Designing a minibinder against an HMA domain-containing protein

The target is an HMA domain-containing protein, represented by this sequence: MKKRILIEGMSCNHCVNHVKEALSELNGVSNVEVNLAAKYAVIETKDDIKDEDIRFVIDDAGYEVTEIQEV

The starting minibinder has this sequence: SKEEIDRVAASIHDDIDDVADRNGLDSMEIARPLNFFVRDGEEKYEDFMNKLDEVERRTGDEKIEEIKRKARELLELLRRQ

All structures and binding outcomes described here are predicted by computation, and none has been measured in a laboratory.

What happens when the binder takes A10S/M28A, one edit in each of its first two helices? Predicted affinity decreases. Originally Ala10 rests against the target's Cys12 and Met28 against its His18, but the edited binder cannot be placed reliably on the target. Either a more polar position 10 or a shorter position 28 could be responsible. The starting design remains the parent sequence, the best so far and the basis for the next round.

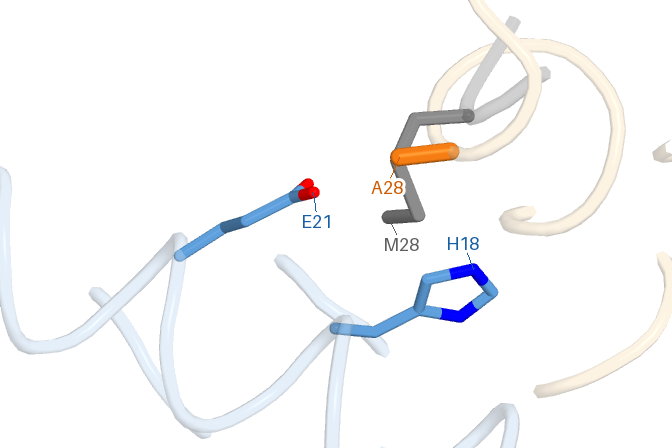
M28A is shown beside target His18 and Glu21, with the old side chain in gray, the new one in orange and target residues in blue. In every panel, a dashed line is a polar contact in that particular model; the discussion ignores those that don't recur across predictions.

Does K2N, at the beginning of helix 1, make a difference? Predicted binding is essentially unchanged. Neither lysine nor asparagine keeps a lasting contact with the target here, which probably explains the indifference, and the edit is dropped.

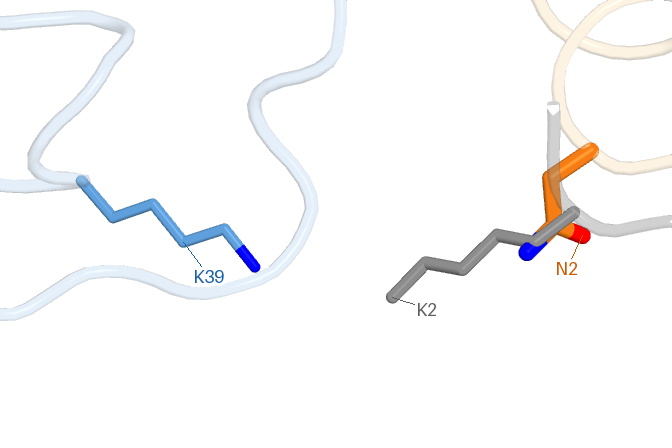
K2N is shown with target Lys39.

What about D17A, further along helix 1? The modelled interface improves. Asp17 forms a hydrogen bond to the target's His14, whereas alanine simply packs against that ring. Elsewhere, binder His13 gains contact with target Cys15 and binder Ser27 bonds to target His18, although binder Ala10 leaves target Cys12 and binder Asp26 approaches the similarly charged target Glu21. A charged group is costly to strip of water, so the old bond may not have paid for itself. D17A enters the parent sequence.

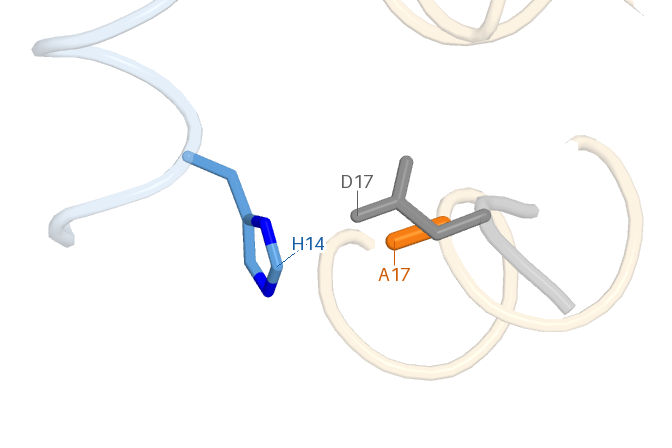
D17A is shown with target His14.

How does the binder respond to R32Q in helix 2? Its predicted affinity stays about level. Arg32 makes a salt bridge with the target's Asp60 and a hydrogen bond to that residue's backbone. Glutamine keeps only the backbone bond, which suggests that the charge is dispensable here. With nothing gained, arginine stays.

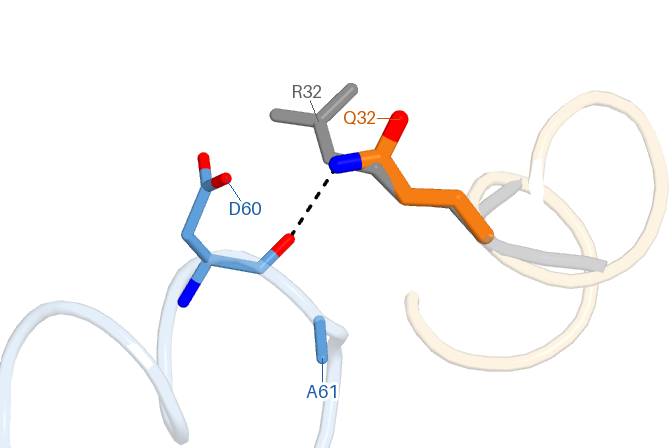
R32Q is shown with target Asp60 and Ala61.

Would D6S, early in helix 1, shift the balance? The modelled interface is about as good as before. Aspartate and serine both merely graze the target's Ser11, so little seems to depend on the choice. The parent sequence keeps Asp6.

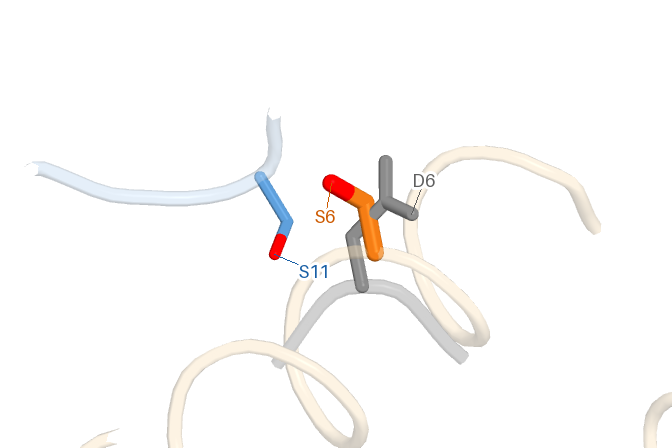
D6S is shown with target Ser11.

And if position 32 takes histidine, as R32H? The result is a far poorer predicted binder, and it is discarded. Like glutamine, histidine keeps the bond to the backbone of target Asp60 and loses the salt bridge, so the missing charge alone cannot explain the drop. Binder Ser27 also loses its bond to target His18. Perhaps a rigid ring fits less easily than flexible arginine or glutamine, but the contacts do not settle this.

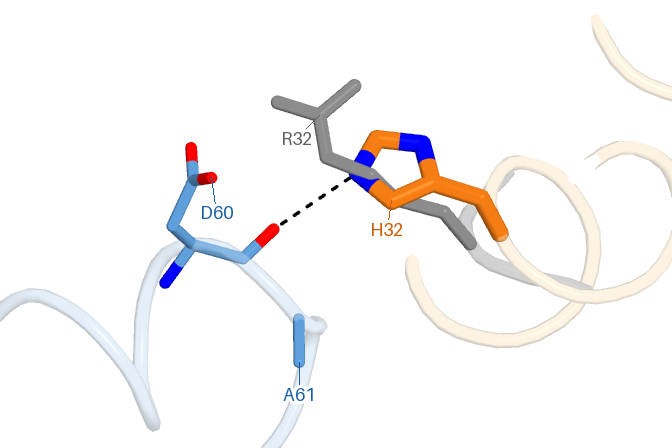
R32H is shown with target Asp60 and Ala61.

What follows from A17G/R39M, which alters helices 1 and 2 together? The modelled interface deteriorates sharply, and no dependable bound arrangement emerges. In the parent sequence, Ala17 lies against target His14, while Arg39 pairs with target Asp59, leans on Gly62 and bonds to the backbone of Tyr63. Glycine removes a methyl group and tends to loosen helices, and methionine cannot supply arginine's polar interactions. This round cannot divide the blame, and neither edit is kept.

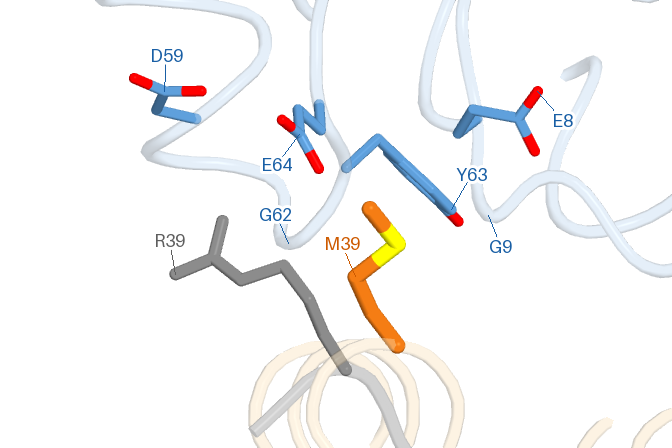
R39M is shown with target residues including Asp59, Gly62 and Tyr63.

Does a longer side chain in helix 1, through A9K, change matters? Predicted affinity hardly moves. Ala9 only brushes the target's Ser11, whereas lysine reaches the backbone of its Gly9 and makes a hydrogen bond. Binder Ala10 regains target Cys12, but binder His13 and Ser27 let go of target Cys15 and His18, respectively. The gains and losses may cancel, and Ala9 stays.

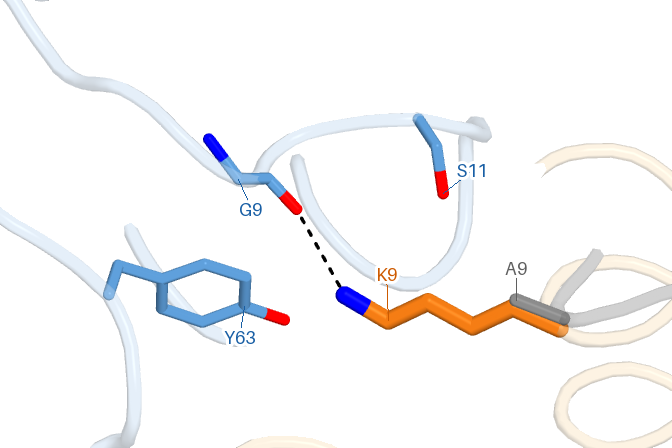
A9K is shown with target Gly9, Ser11 and Tyr63.

What does F36K do, exchanging a ring for a charge in helix 2? It gives a better predicted binder. Phe36 sits against the target's Gly62, while lysine lies along both Gly62 and Asp60. Binder Ala10 also returns to target Cys12, and binder Arg32 settles against target Ala61. A flexible, positive side chain plausibly suits this acidic end of a target helix. F36K joins D17A in the parent sequence.

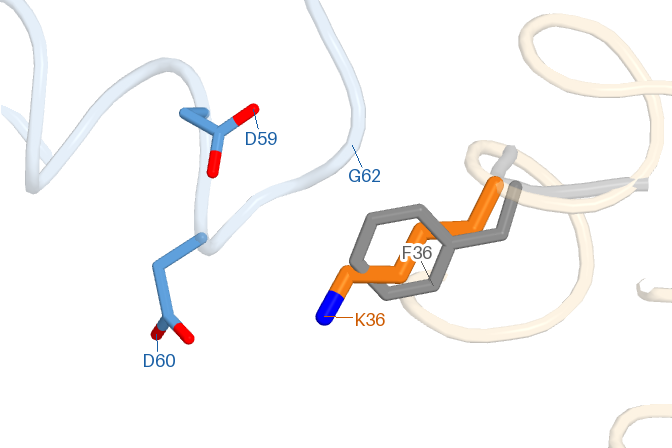
F36K is shown with target Asp59, Asp60 and Gly62.

How does another lysine in the same helix fare, with A31K? Predicted affinity decreases steeply. Ala31 makes only glancing contact with the target's His18, and with lysine there the binder's position becomes uncertain. A light contact need not mean spare room: the long, charged side chain may crowd the histidine. Alanine is retained.

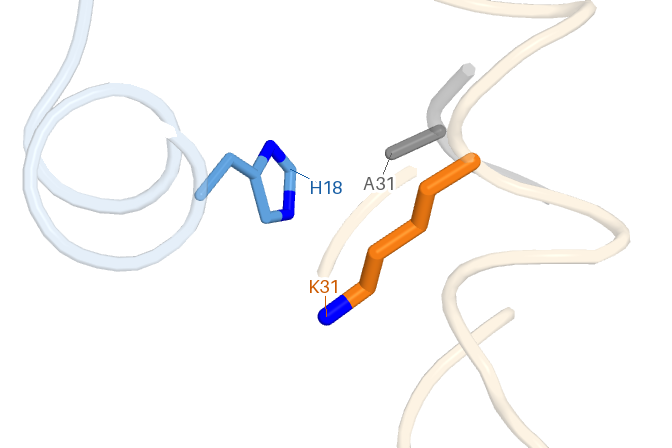
A31K is shown with target His18.

What if position 9 loses its side chain altogether, through A9G? Predicted binding is much the same. The faint touch on target Ser11 disappears, as do the contacts of binder His13, Ser27 and Lys36 with target Cys15, His18 and Gly62, respectively. Individual modelled contacts can evidently vanish at little cost. Ala9 remains, though the position tolerates both glycine and lysine.

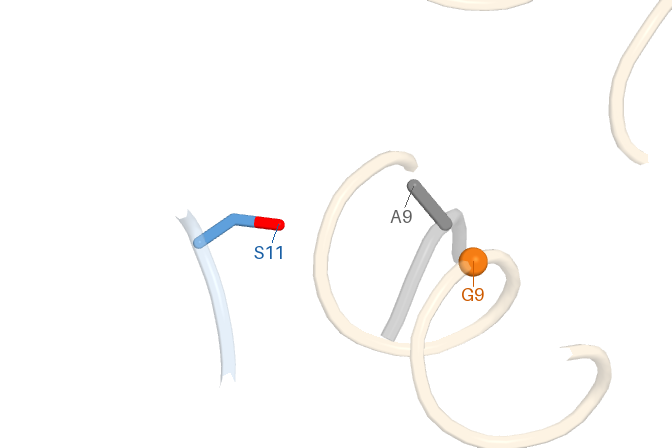
A9G is shown with target Ser11.

Where does K36F/V38I, a pair in helix 2, leave the design? It becomes a poorer predicted binder. Phenylalanine keeps target Gly62 but gives up Asp60, and neither valine nor isoleucine at position 38 holds a target contact. Binder Asp6, Ala10 and Arg32 also lose packing against target Ser11, Cys12 and Asp60, respectively. Undoing F36K could account for the decline, but V38I is not tested alone. Both edits are set aside.

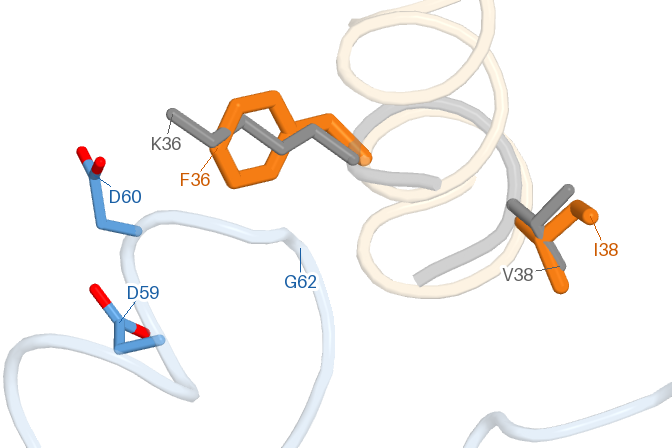
K36F/V38I is shown with target Asp59, Asp60 and Gly62.

What comes of replacing another helix 1 aspartate, with D14L? The modelled interface deteriorates. Binder Asp14 forms a hydrogen bond to target His14, and leucine offers only packing in its place. A similar trade helps at position 17, so the histidine seems to favor a polar partner at one position and a small nonpolar one at the other, though leucine's bulk may also matter. Asp14 stays.

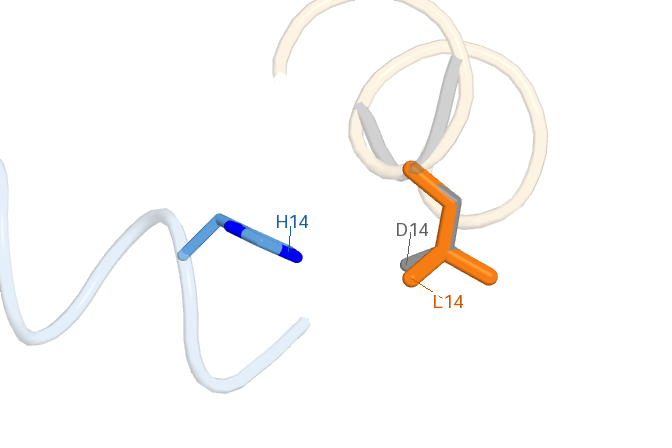
D14L is shown with target His14.

How does the helix 2 edit R39Q play out? Predicted affinity decreases greatly. Arginine makes a salt bridge with target Asp59, bonds to the backbones of Asp59 and Tyr63, and covers Gly62. Glutamine exchanges all of this for a hydrogen bond to target Glu64, and binder Lys36 slips off target Asp60. Arginine's reach, charge and hydrogen-bonding tip appear to matter much more here than at position 32. The parent sequence keeps Arg39.

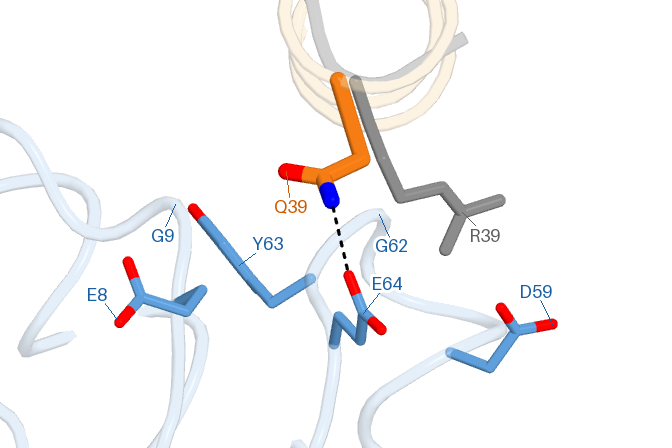
R39Q is shown with target residues including Asp59, Gly62, Tyr63 and Glu64.

What is the effect of D6L/K36F, which makes helices 1 and 2 more hydrophobic? This is a poorer predicted binder, and it is not carried forward. Leucine rests on target Ser11 just as Asp6 now does, while phenylalanine again forfeits target Asp60. Binder Arg32 loses its packing with target Asp60 and Ala61. Binder Ala10 gains target Ser11 and binder Asp26 moves clear of target Glu21, apparently without compensating. Losing Lys36 is again the likely cause, and the effect of D6L alone is unknown.

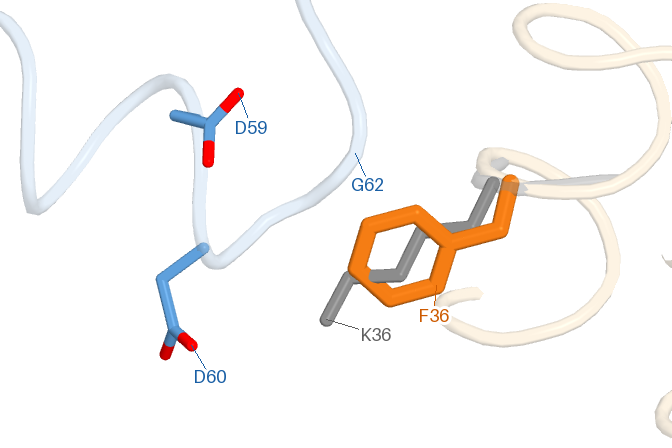
K36F is shown with target Asp59, Asp60 and Gly62.

And what of M28L/P33Y, both in helix 2? Predicted affinity increases, and both edits are adopted. Met28 touches only the target's His18, whereas leucine nestles among His18, Glu21 and Ala61. Position 33 has no lasting target contact before or after, but removing a proline may steady the helix. Either effect could outweigh the packing that binder Asp6, Ala10 and Arg32 lose with target Ser11, Cys12 and Asp60, so neither edit can claim the credit alone.

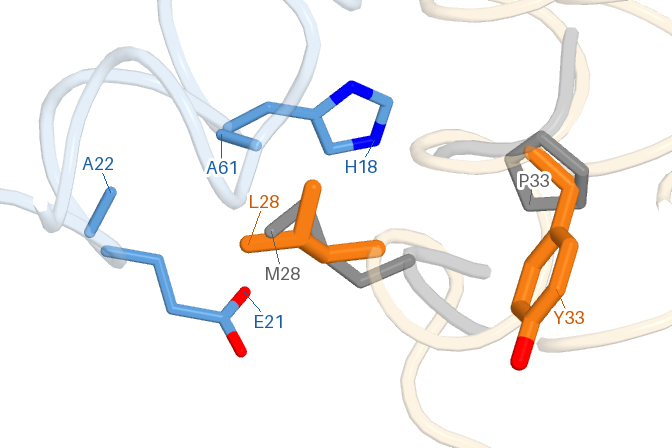
M28L/P33Y is shown with target His18, Glu21, Ala22 and Ala61.

The best design overall carries D17A/M28L/P33Y/F36K and is a far better predicted binder than the start, with a confidently modelled interface. Its sequence is: SKEEIDRVAASIHDDIADVADRNGLDSLEIARYLNKFVRDGEEKYEDFMNKLDEVERRTGDEKIEEIKRKARELLELLRRQ

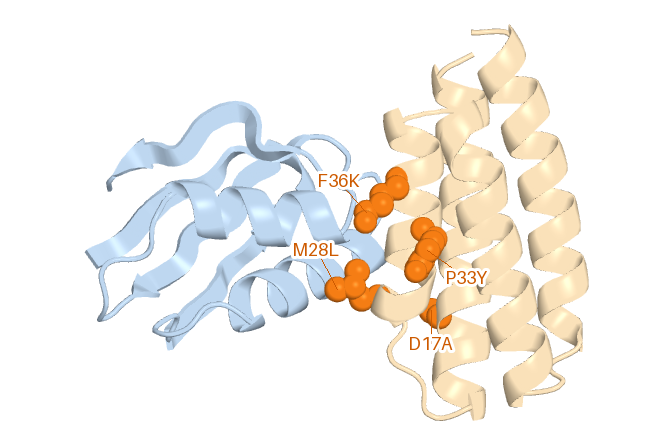
The whole final complex is shown with the target in pale blue, the binder in pale orange and the side chains that differ from the start as orange spheres.

So what does this target want from a binder? Along the target's stretch from Asp59 to Tyr63, the predictions favor long, positive side chains on helix 2. Binder Arg39 pairs with target Asp59, and in the final model binder Lys36 and Arg32 both pair with target Asp60, although glutamine serves about as well at 32 in an earlier parent sequence. Binder Asn35, never edited, bonds to target Ala61 and Tyr63.

Around the target's His14, the predictions favor a hydrogen-bonding aspartate at binder position 14 and a small alanine at 17, with the unedited binder His13 packing alongside. Near target His18, they favor alanine at binder position 31 and leucine at 28, the latter tested only together with tyrosine at 33. They argue against histidine at 32, lysine at 31, leucine at 14, phenylalanine at 36 and giving up Arg39.